# Shaping a minibinder for a Nitrincola N-acetyltransferase

The target is UDP-4-amino-4,6-dideoxy-N-acetyl-beta-L-altrosamine N-acetyltransferase from Nitrincola, possibly just one domain of it: MTNKDLPLLLTWRNHPDIRKFMYTQHEITLSEHQNWFDKVSRDPTRQLLLYYDYYNPVGFCQFTINKHRAEWGFYLSPEATTGAGTRLGKTALNYAFDEMQLHKVSGEALDFNLPSVKFHRKLGFVDEGCLRDHAEIDGKYYDIYCFGLLKTEWHSKREKL

The starting binder has 63 residues: MEFTVEELRELARKIAYKNGEPLMIPISPNQIEAMKKKLESLRDKFPESYEENLKIFEKRLKQ

The predicted pose of the binder on its target:
């Protein structure tokens, strides 16, 4: 094991409450997870981050960077308490805009992932479209909601959170 | 005097925890420069915690 956090991330990723919102629905093996980590660790466009709320890891966040914009993805520990999502989001966006100097962060959510849709709007993301029947999961089609957030919009919004 | 990525992560984690600071920290081996920058920001924000924890880590490495 090249990273001590991989078993923890695997446990979170395979938890039913997390897995049900993922495009890949099957349980991930340790081998698949290790192969994924090895691949993304060599990709200079990928930033992988662990979020700590006090002394325990409570979430995972990743960015896929294209110049000064990035797509983000995240999930919380199933054990995370109320408010942890907002704290993760605030910390991750500060990292993106202040430390990585990005101009824009974009995100997406499956139409039935209502917590993610609500979360993006709470953080001040702007609705940027709906990709109709864009995801196919187990033979069924779902819309994908698209969100965007500019650096200046985040700097204004974070003062109100 | 070179810390591994894991040692840098632990140092940052301890500084952030002691000061109640939420922490977003790189976990990939190829992100060592990002990790160093994160630790520099924690040093600037919490210089006494940084120095205390750095001394502990340096002492441990010399054992």
């Amino acid at each position: 094991m090249t990273n001590k956090d991989l078993p923890l991330l695997l446990t979170w990723r395979n938890h039913p409450d997390i897995r049900k919102f993922m495009y890949t629905q099957h349980e991930i093996t340790l081998s698949e997870h290790q192969n994924w980590f090895d691949k993304v660790s060599r990709d200079p466009t990928r930033q992988l981050l662990l979020y700590y709320d006090y002394y325990n890891p409570v979430g995972f966040c990743q960015f896929t960077i294209n110049k000064h914009r990035a797509e983000w993805g995240f999930y919380l520990s199933p054990e995370a308490t109320t408010g942890a999502g907002t704290r993760l989001g605030k910390t991750a966006l500060n990292y993106a805009f202040d430390e990585m100097q990005l101009h824009k962060v974009s995100g997406e959510a499956l139409d039935f992932n209502l917590p993610s849709v609500k979360f993006h709007r709470k953080l001040g993301f702007v609705d940027e479209g709906c990709l109709r029947d864009h995801a196919e999961i187990d033979g069924k089609y779902y819309d994908i909601y698209c969100f965007g957030l500019l650096k200046t919009e985040w700097h204004s919004k974070r003062e109100k959170l | 005097m070179e810390f591994t990525v894991e040692e840098l992560r632990e140092l940052a984690r301890k500084i952030a925890y002691k000061n109640g600071e939420p922490l977003m920290i790189p976990i990939s081996p190829n992100q060592i420069e990002a990790m160093k920058k994160k630790l520099e920001s924690l040093r600037d924000k919490f210089p006494e915690s940084y120095e205390e924890n750095l001394k502990i880590f340096e002492k441990r490495l010399k054992q």

The binder lays residues 23–27 along a target strand, forming backbone hydrogen bonds with the target's L48, L50 and Y52. Binder helix 1 reaches target D5, Y52, Y54 and Y55, the loop after the strand meets target F37, S41 and Q47, and helix 2 faces target Y95 and E99.

All structures and binding outcomes here come from computation, not measurement. Each candidate is compared with its parent, the best design so far.

## Helix 2, the strand and their surroundings

What happens when helix 2 takes M35V and S41I? The candidate is predicted to bind better and becomes the parent. Binder S41 has no steady target contact, whereas isoleucine rests against target E99, perhaps covering the nonpolar stem of that glutamate. Position 35 has no lasting contact before or after, and binder R9 loses its salt bridge to target D5. The new packing is a plausible cause, though neither replacement is tested alone.

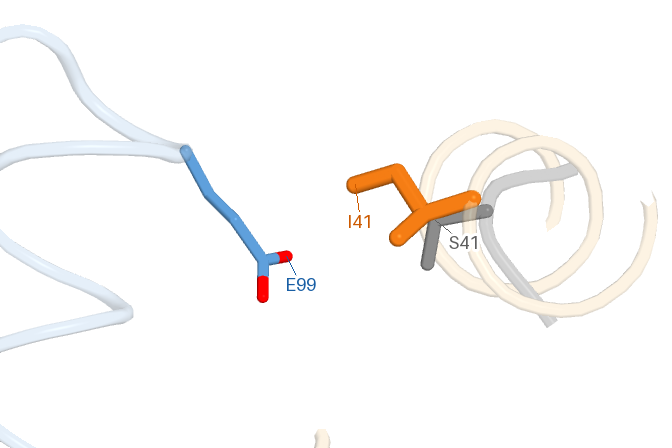
Binder S41I beside target E99, with the old side chain gray, the new one orange and the target blue. The close-ups each come from a single predicted structure, whose polar contacts are dashed; the discussion ignores those that don't recur across predictions.

How do M24V in the strand and Q31L in the following loop fare? They are expected to hurt, so the parent stays. Binder M24 lies in a largely hydrophobic pocket of target L49, Y51, C61, T91, A92 and Y95, and the shorter valine misses C61 and A92. Leucine 31 touches target Q47 but cannot make glutamine's hydrogen bond to it. Either loss could matter.

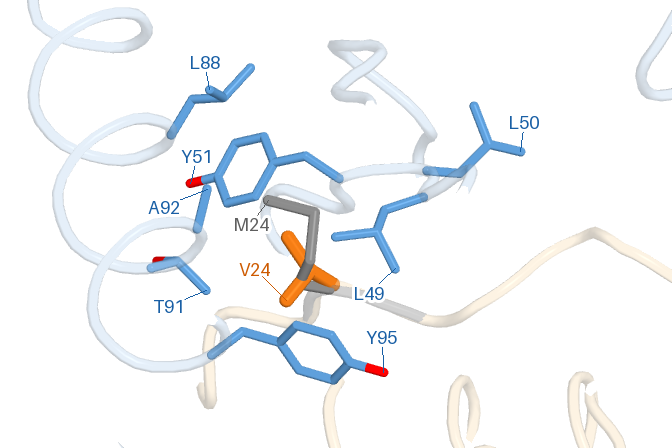
Binder M24V among target L49, Y51, L88, T91, A92 and Y95.

What follows from Y17E in helix 1 with S28A in the loop? Predicted binding is about the same, and the pair is not kept. Glutamate retains the tyrosine's contact with target Y55 but loses Y54. Alanine still touches target S41, without serine's hydrogen bond. Neither lost interaction appears essential.

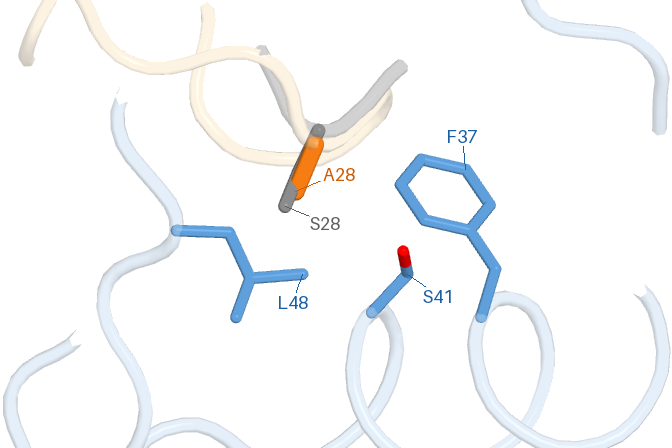
Binder S28A near target F37, S41 and L48.

And if Y17E comes with K37R in helix 2? The candidate is level with the parent by the score and does not replace it. Position 17 again gives up target Y54, while neither lysine nor arginine at 37 holds a steady contact. Both Y17E candidates suggest that the aromatic ring is dispensable.

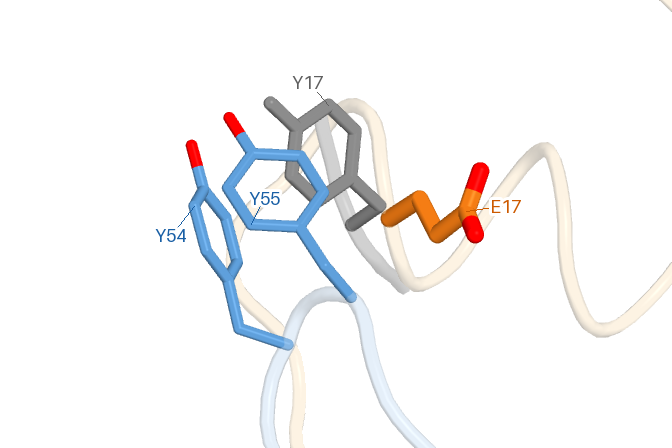
Binder Y17E beside target Y54 and Y55.

## The paired strands and the flanking helices

What is the effect of R9Y in helix 1, L23V in the strand and Q31R in the loop? They are predicted to diminish binding sharply and are dropped. In the parent, R9 only grazes target T2, L23 pairs with and leans on target Y52, and Q31 hydrogen-bonds to target Q47. The candidate cannot be placed reliably on the target, so no new contacts reveal which replacement is responsible.

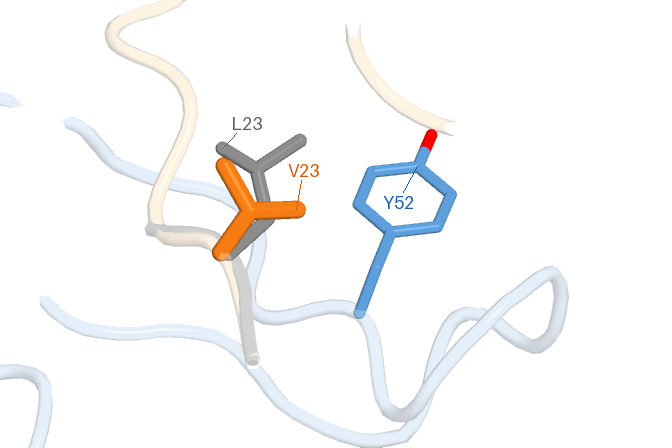
Binder L23V next to target Y52.

How does the binder respond to E6M in helix 1 and M24Y in the strand? It is predicted to bind far worse, and the parent stands. No dependable bound arrangement emerges. Binder E6 merely brushes target T2, whereas M24 reaches into the pocket as far as target C61 and A92. A rigid, bulky tyrosine may not fit where flexible methionine does, although E6M cannot be cleared.

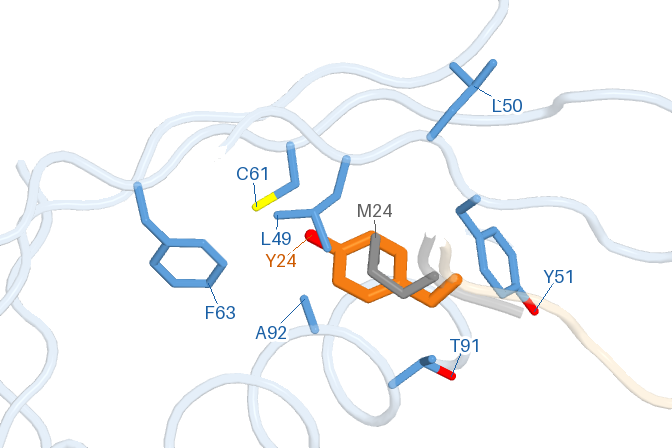
Binder M24Y with target L49, Y51, C61, F63, T91 and A92.

What about E6D, I27L just past the strand, and K38R in helix 2? This candidate is far inferior by the score and is set aside. Aspartate gains a hydrogen bond to target T2. Leucine keeps isoleucine's contacts with target L48, L50 and F60, adding D5 and L49. Arginine preserves the salt bridge to target E99 but loses lysine's packing against Y95. These contacts do not readily explain so large a drop; side-chain shape at 27 is one possibility.

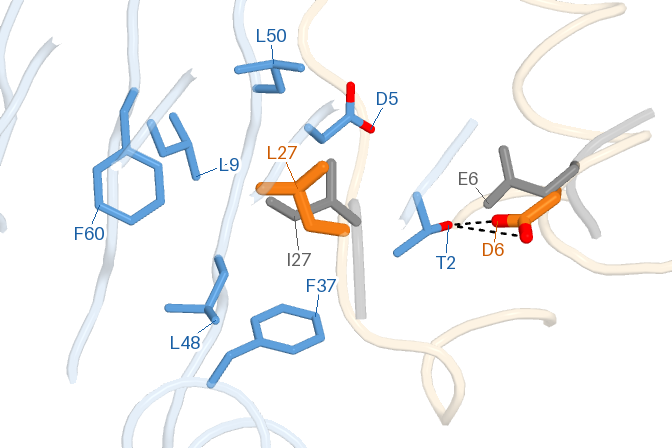
Binder I27L and E6D with target T2, D5, L9, F37, L48, L50 and F60.

Where do L23T and, in helix 2, I41F leave the design? Predicted binding hardly moves, and the parent is retained. Threonine keeps the backbone hydrogen bond to target Y52 while giving up leucine's packing there. Phenylalanine lies against target E99 as isoleucine does. At 23, the backbone bond may count for more than the side-chain contact.

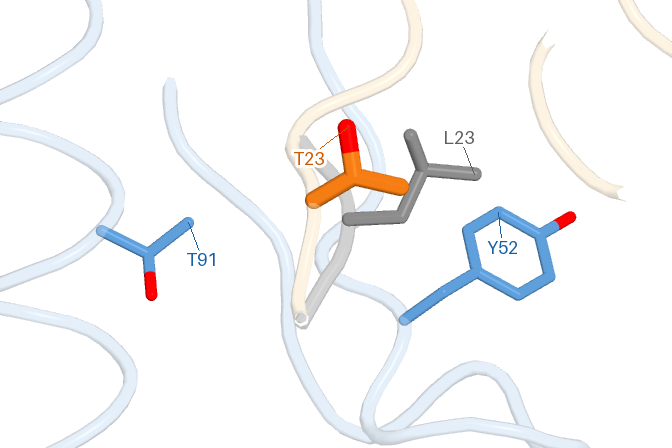
Binder L23T near target Y52 and T91.

What comes of M24F and P26E in the strand, together with K38F? They are expected to hurt greatly and are discarded. The parent has M24 in the pocket, P26 against target L49, and K38 against target Y95 and E99; the candidate has no trustworthy docked position. A ring might crowd the pocket, glutamate brings charge to a nonpolar contact, and phenylalanine cannot form a salt bridge, but these effects cannot be separated.

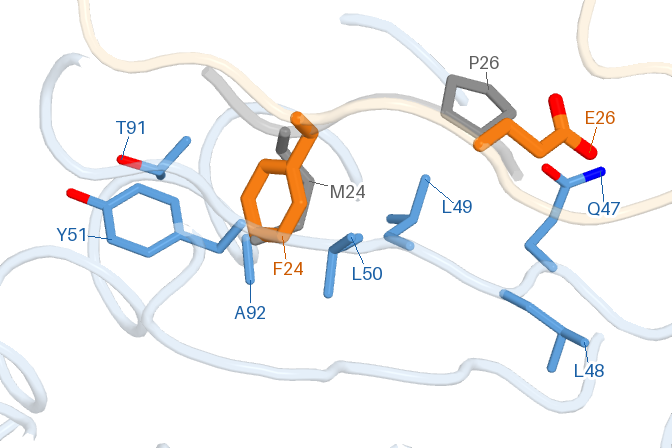
Binder M24F and P26E with target Q47, L49, Y51, T91 and A92.

How do E6Q and R13V in helix 1 combine with L23M? The candidate is predicted to bind worse and is not kept. Glutamine settles against target T2, and valine preserves arginine's contacts with target Y52 and Y55. Methionine keeps the backbone bond to Y52 without leucine's packing, and binder P22 loses target Y51. Since the L23T candidate tolerates losing the same Y52 packing, that alone is an unlikely explanation.

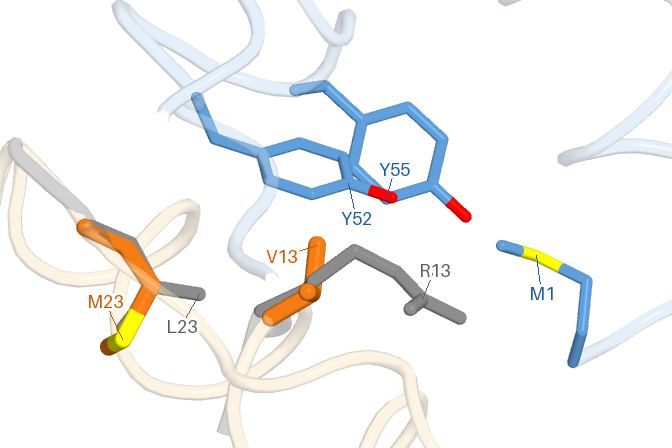
Binder L23M and R13V with target M1, Y52 and Y55.

What if the strand takes M24H and I25Y, and the loop N30Q? Binding is predicted to diminish steeply, leaving the parent in place. There, I25 bonds through its backbone to target L50 and touches Y52, while N30 only skims target S41. The candidate's placement is too uncertain to yield contacts. Polar histidine in the hydrophobic pocket and extra bulk at 25 are both reasonable suspects.

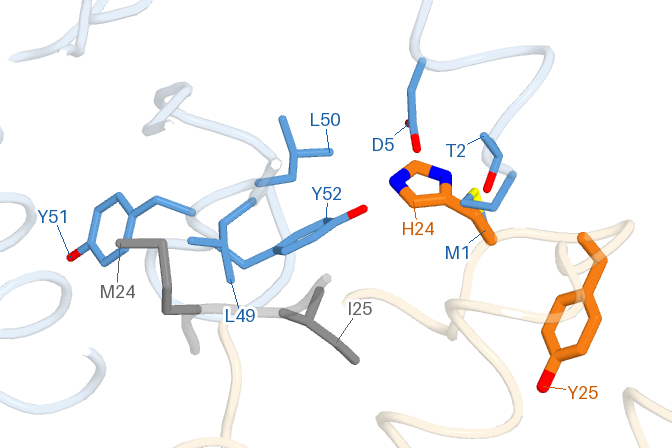
Binder M24H and I25Y, overlaid on the parent's pose, with target D5, L49, L50, Y51 and Y52.

What do K14N in helix 1 and L23F bring? The candidate is inferior by the score, and neither is adopted. Asparagine loses lysine's faint touch on target Y55. Phenylalanine keeps both kinds of contact with target Y52, but binder I25 loses that tyrosine and binder M24 loses target Y95. The larger ring may unsettle its strand neighbours.

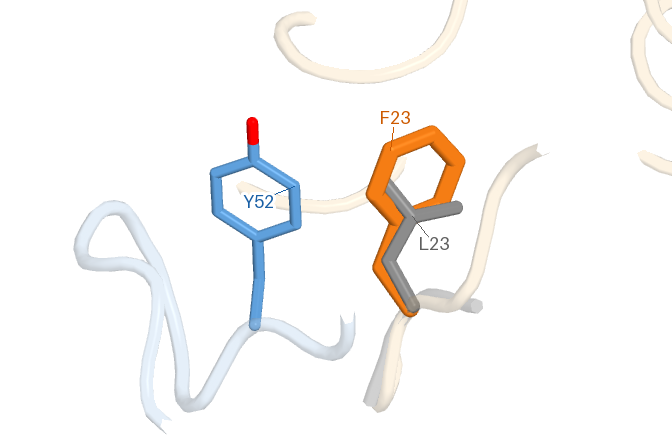
Binder L23F beside target Y52.

## The loops and helices around the strand

How does A16G in helix 1 fare alongside S28A and K37R? The combination is predicted to boost binding, and all three pass into the new parent. Positions 16 and 37 have no steady contact before or after, and A28 touches target S41 without serine's hydrogen bond. Elsewhere, binder M24 gains target L88 and binder E6 forms a salt bridge with target K4, although binder R13 nears that same positive charge and binder L23 stops packing against target Y52. A small shift in seating may be responsible. A16G is the only replacement not seen earlier, but it is not isolated here.

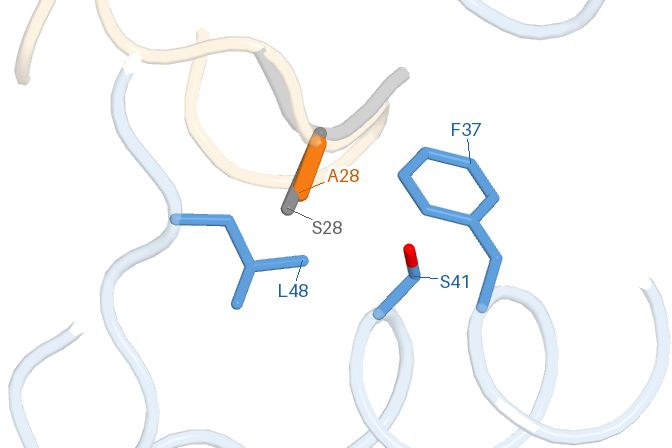
Binder S28A with target F37, S41 and L48.

What happens with E21F, in the loop before the strand, plus L23F? The pair is expected to hurt badly and is left behind. Position 21 loses its marginal contact with target Y54, while F23 adds packing against target Y52. The contacts leave the size of the drop unexplained, but both candidates carrying F23 fall below their parents despite touching Y52.

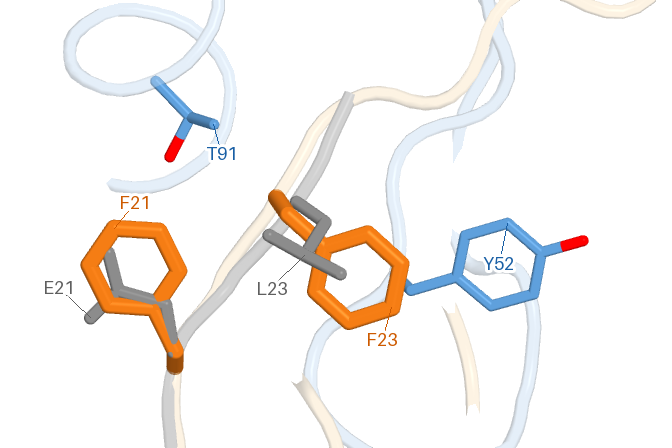
Binder L23F and E21F with target Y52 and T91.

How do M24Q and the loop replacement P29Y perform? This candidate is predicted to bind much worse, so the parent remains. Glutamine hydrogen-bonds to the backbone of target L88 but loses methionine's packing against C61, L88 and Y95. Tyrosine 29 meets target S41 where proline meets F37. Glutamine is close to methionine in length, which suggests that the pocket also needs nonpolar character, though P29Y may share the blame.

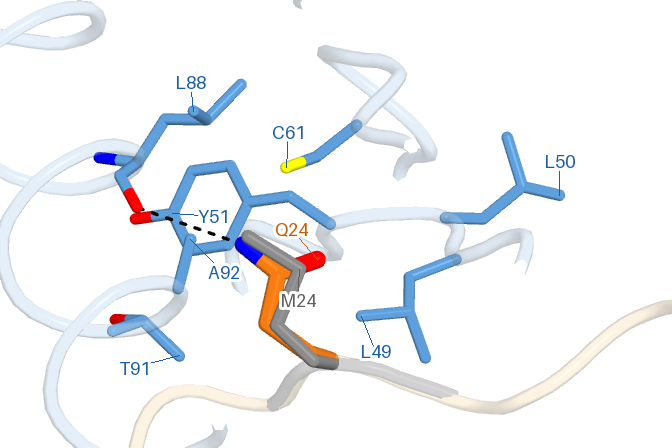
Binder M24Q among target L49, Y51, C61, L88, T91 and A92.

What results from pairing E6M with I27E? The candidate is greatly inferior by the score and goes no further. The parent's E6 forms a salt bridge with target K4, and its I27 nestles against target L48 and L50. No convincing complex is found for the candidate. Methionine cannot keep the salt bridge, and a carboxylate among leucines is probably costly.

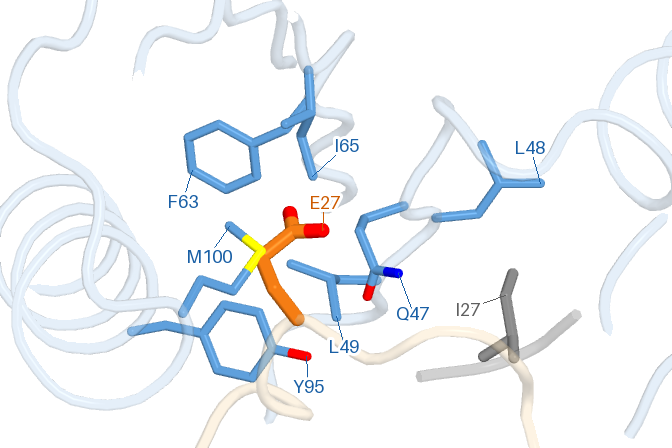
Binder I27E, overlaid on the parent's pose, with target Q47, L48, L49, F63 and Y95.

And what of P22V, I27R and Q31A, in the loops at either end of the strand? They are predicted to diminish binding severely, and none is kept. In the parent, P22 touches target Y51, I27 lies on target L48 and L50, and Q31 hydrogen-bonds to target Q47. How the candidate would sit is unresolved. Charge at 27 is again suspect, but alanine also removes the amide that bonds to Q47.

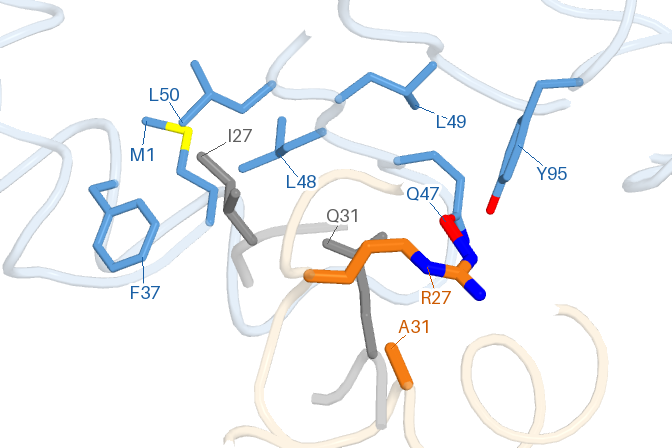
Binder I27R and Q31A with target F37, Q47, L48, L49 and L50.

## The helices and the edge of the interface

What do V5F in helix 1 and K38S in helix 2 do? They are expected to help, and the candidate becomes the parent. Neither residue at 5 steadily contacts the target. Serine trades lysine's salt bridge with target E99 for a hydrogen bond and gives up target Y95. Binder R9 regains its salt bridge to target D5 as binder E6 loses target K4, and binder A28 takes over target F37 from P29. The charge at 38 thus seems unnecessary, though the gain cannot be assigned to either replacement.

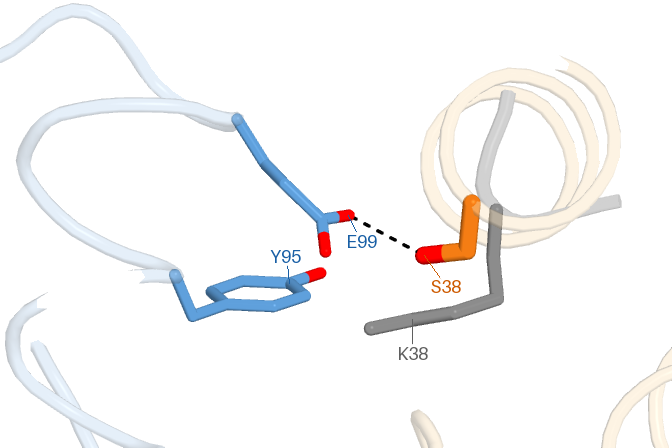
Binder K38S beside target Y95 and E99.

What changes with T4N near the N terminus, R43K in helix 2 and N53I in helix 3? Predicted binding is essentially unchanged, and the parent is kept. None of these positions holds a steady target contact with either side chain, which fits the lack of effect.

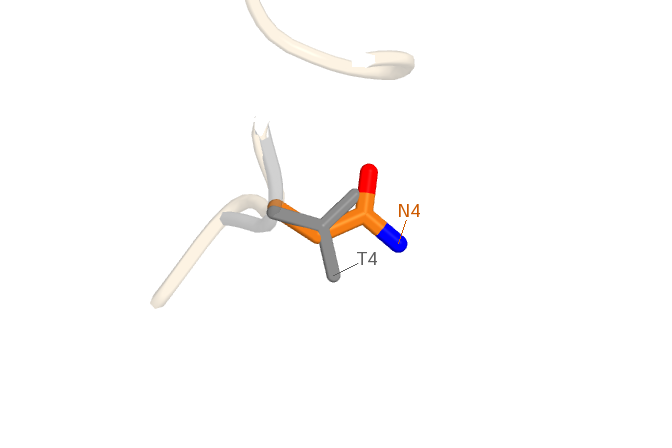
Binder T4N, with no target residue close enough to be drawn.

## The whole interface

The best design carries V5F, A16G, S28A, M35V, K37R, K38S and S41I, and is predicted to bind far better than the start, with a confidently modelled interface: MEFTFEELRELARKIGYKNGEPLMIPIAPNQIEAVKRSLEILRDKFPESYEENLKIFEKRLKQ

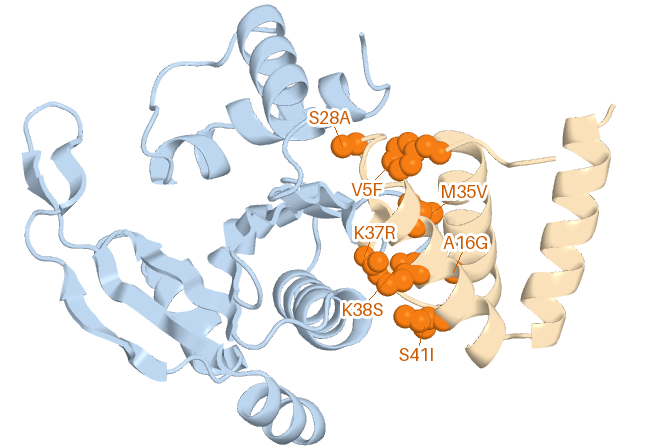
The whole final complex, with the target pale blue, the binder pale orange and side chains that differ from the start as orange spheres.

The predictions favor a binder whose backbone at 23, 25 and 27 pairs with target Y52, L50 and L48. Along that segment they favor flexible, nonpolar methionine at 24, filling the pocket between target L49, Y51, C61 and the helix spanning L88 to Y95, and isoleucine at 27 against target F37, L48 and L50. Glutamine at 31 adds hydrogen bonds to target Q47 and the L48 backbone. Around this core, the favored design has a small residue at 28, R9 paired with target D5, and R37, S38 and a hydrophobic residue at 41 gathered around target E99. Binder positions 4, 17, 43 and 53 appear tolerant.

Because replacements come in groups, the cautions are inferences. The predictions disfavor short, aromatic or polar side chains at 24, charge or even leucine at 27, phenylalanine and perhaps methionine at 23, and giving up glutamine at 31.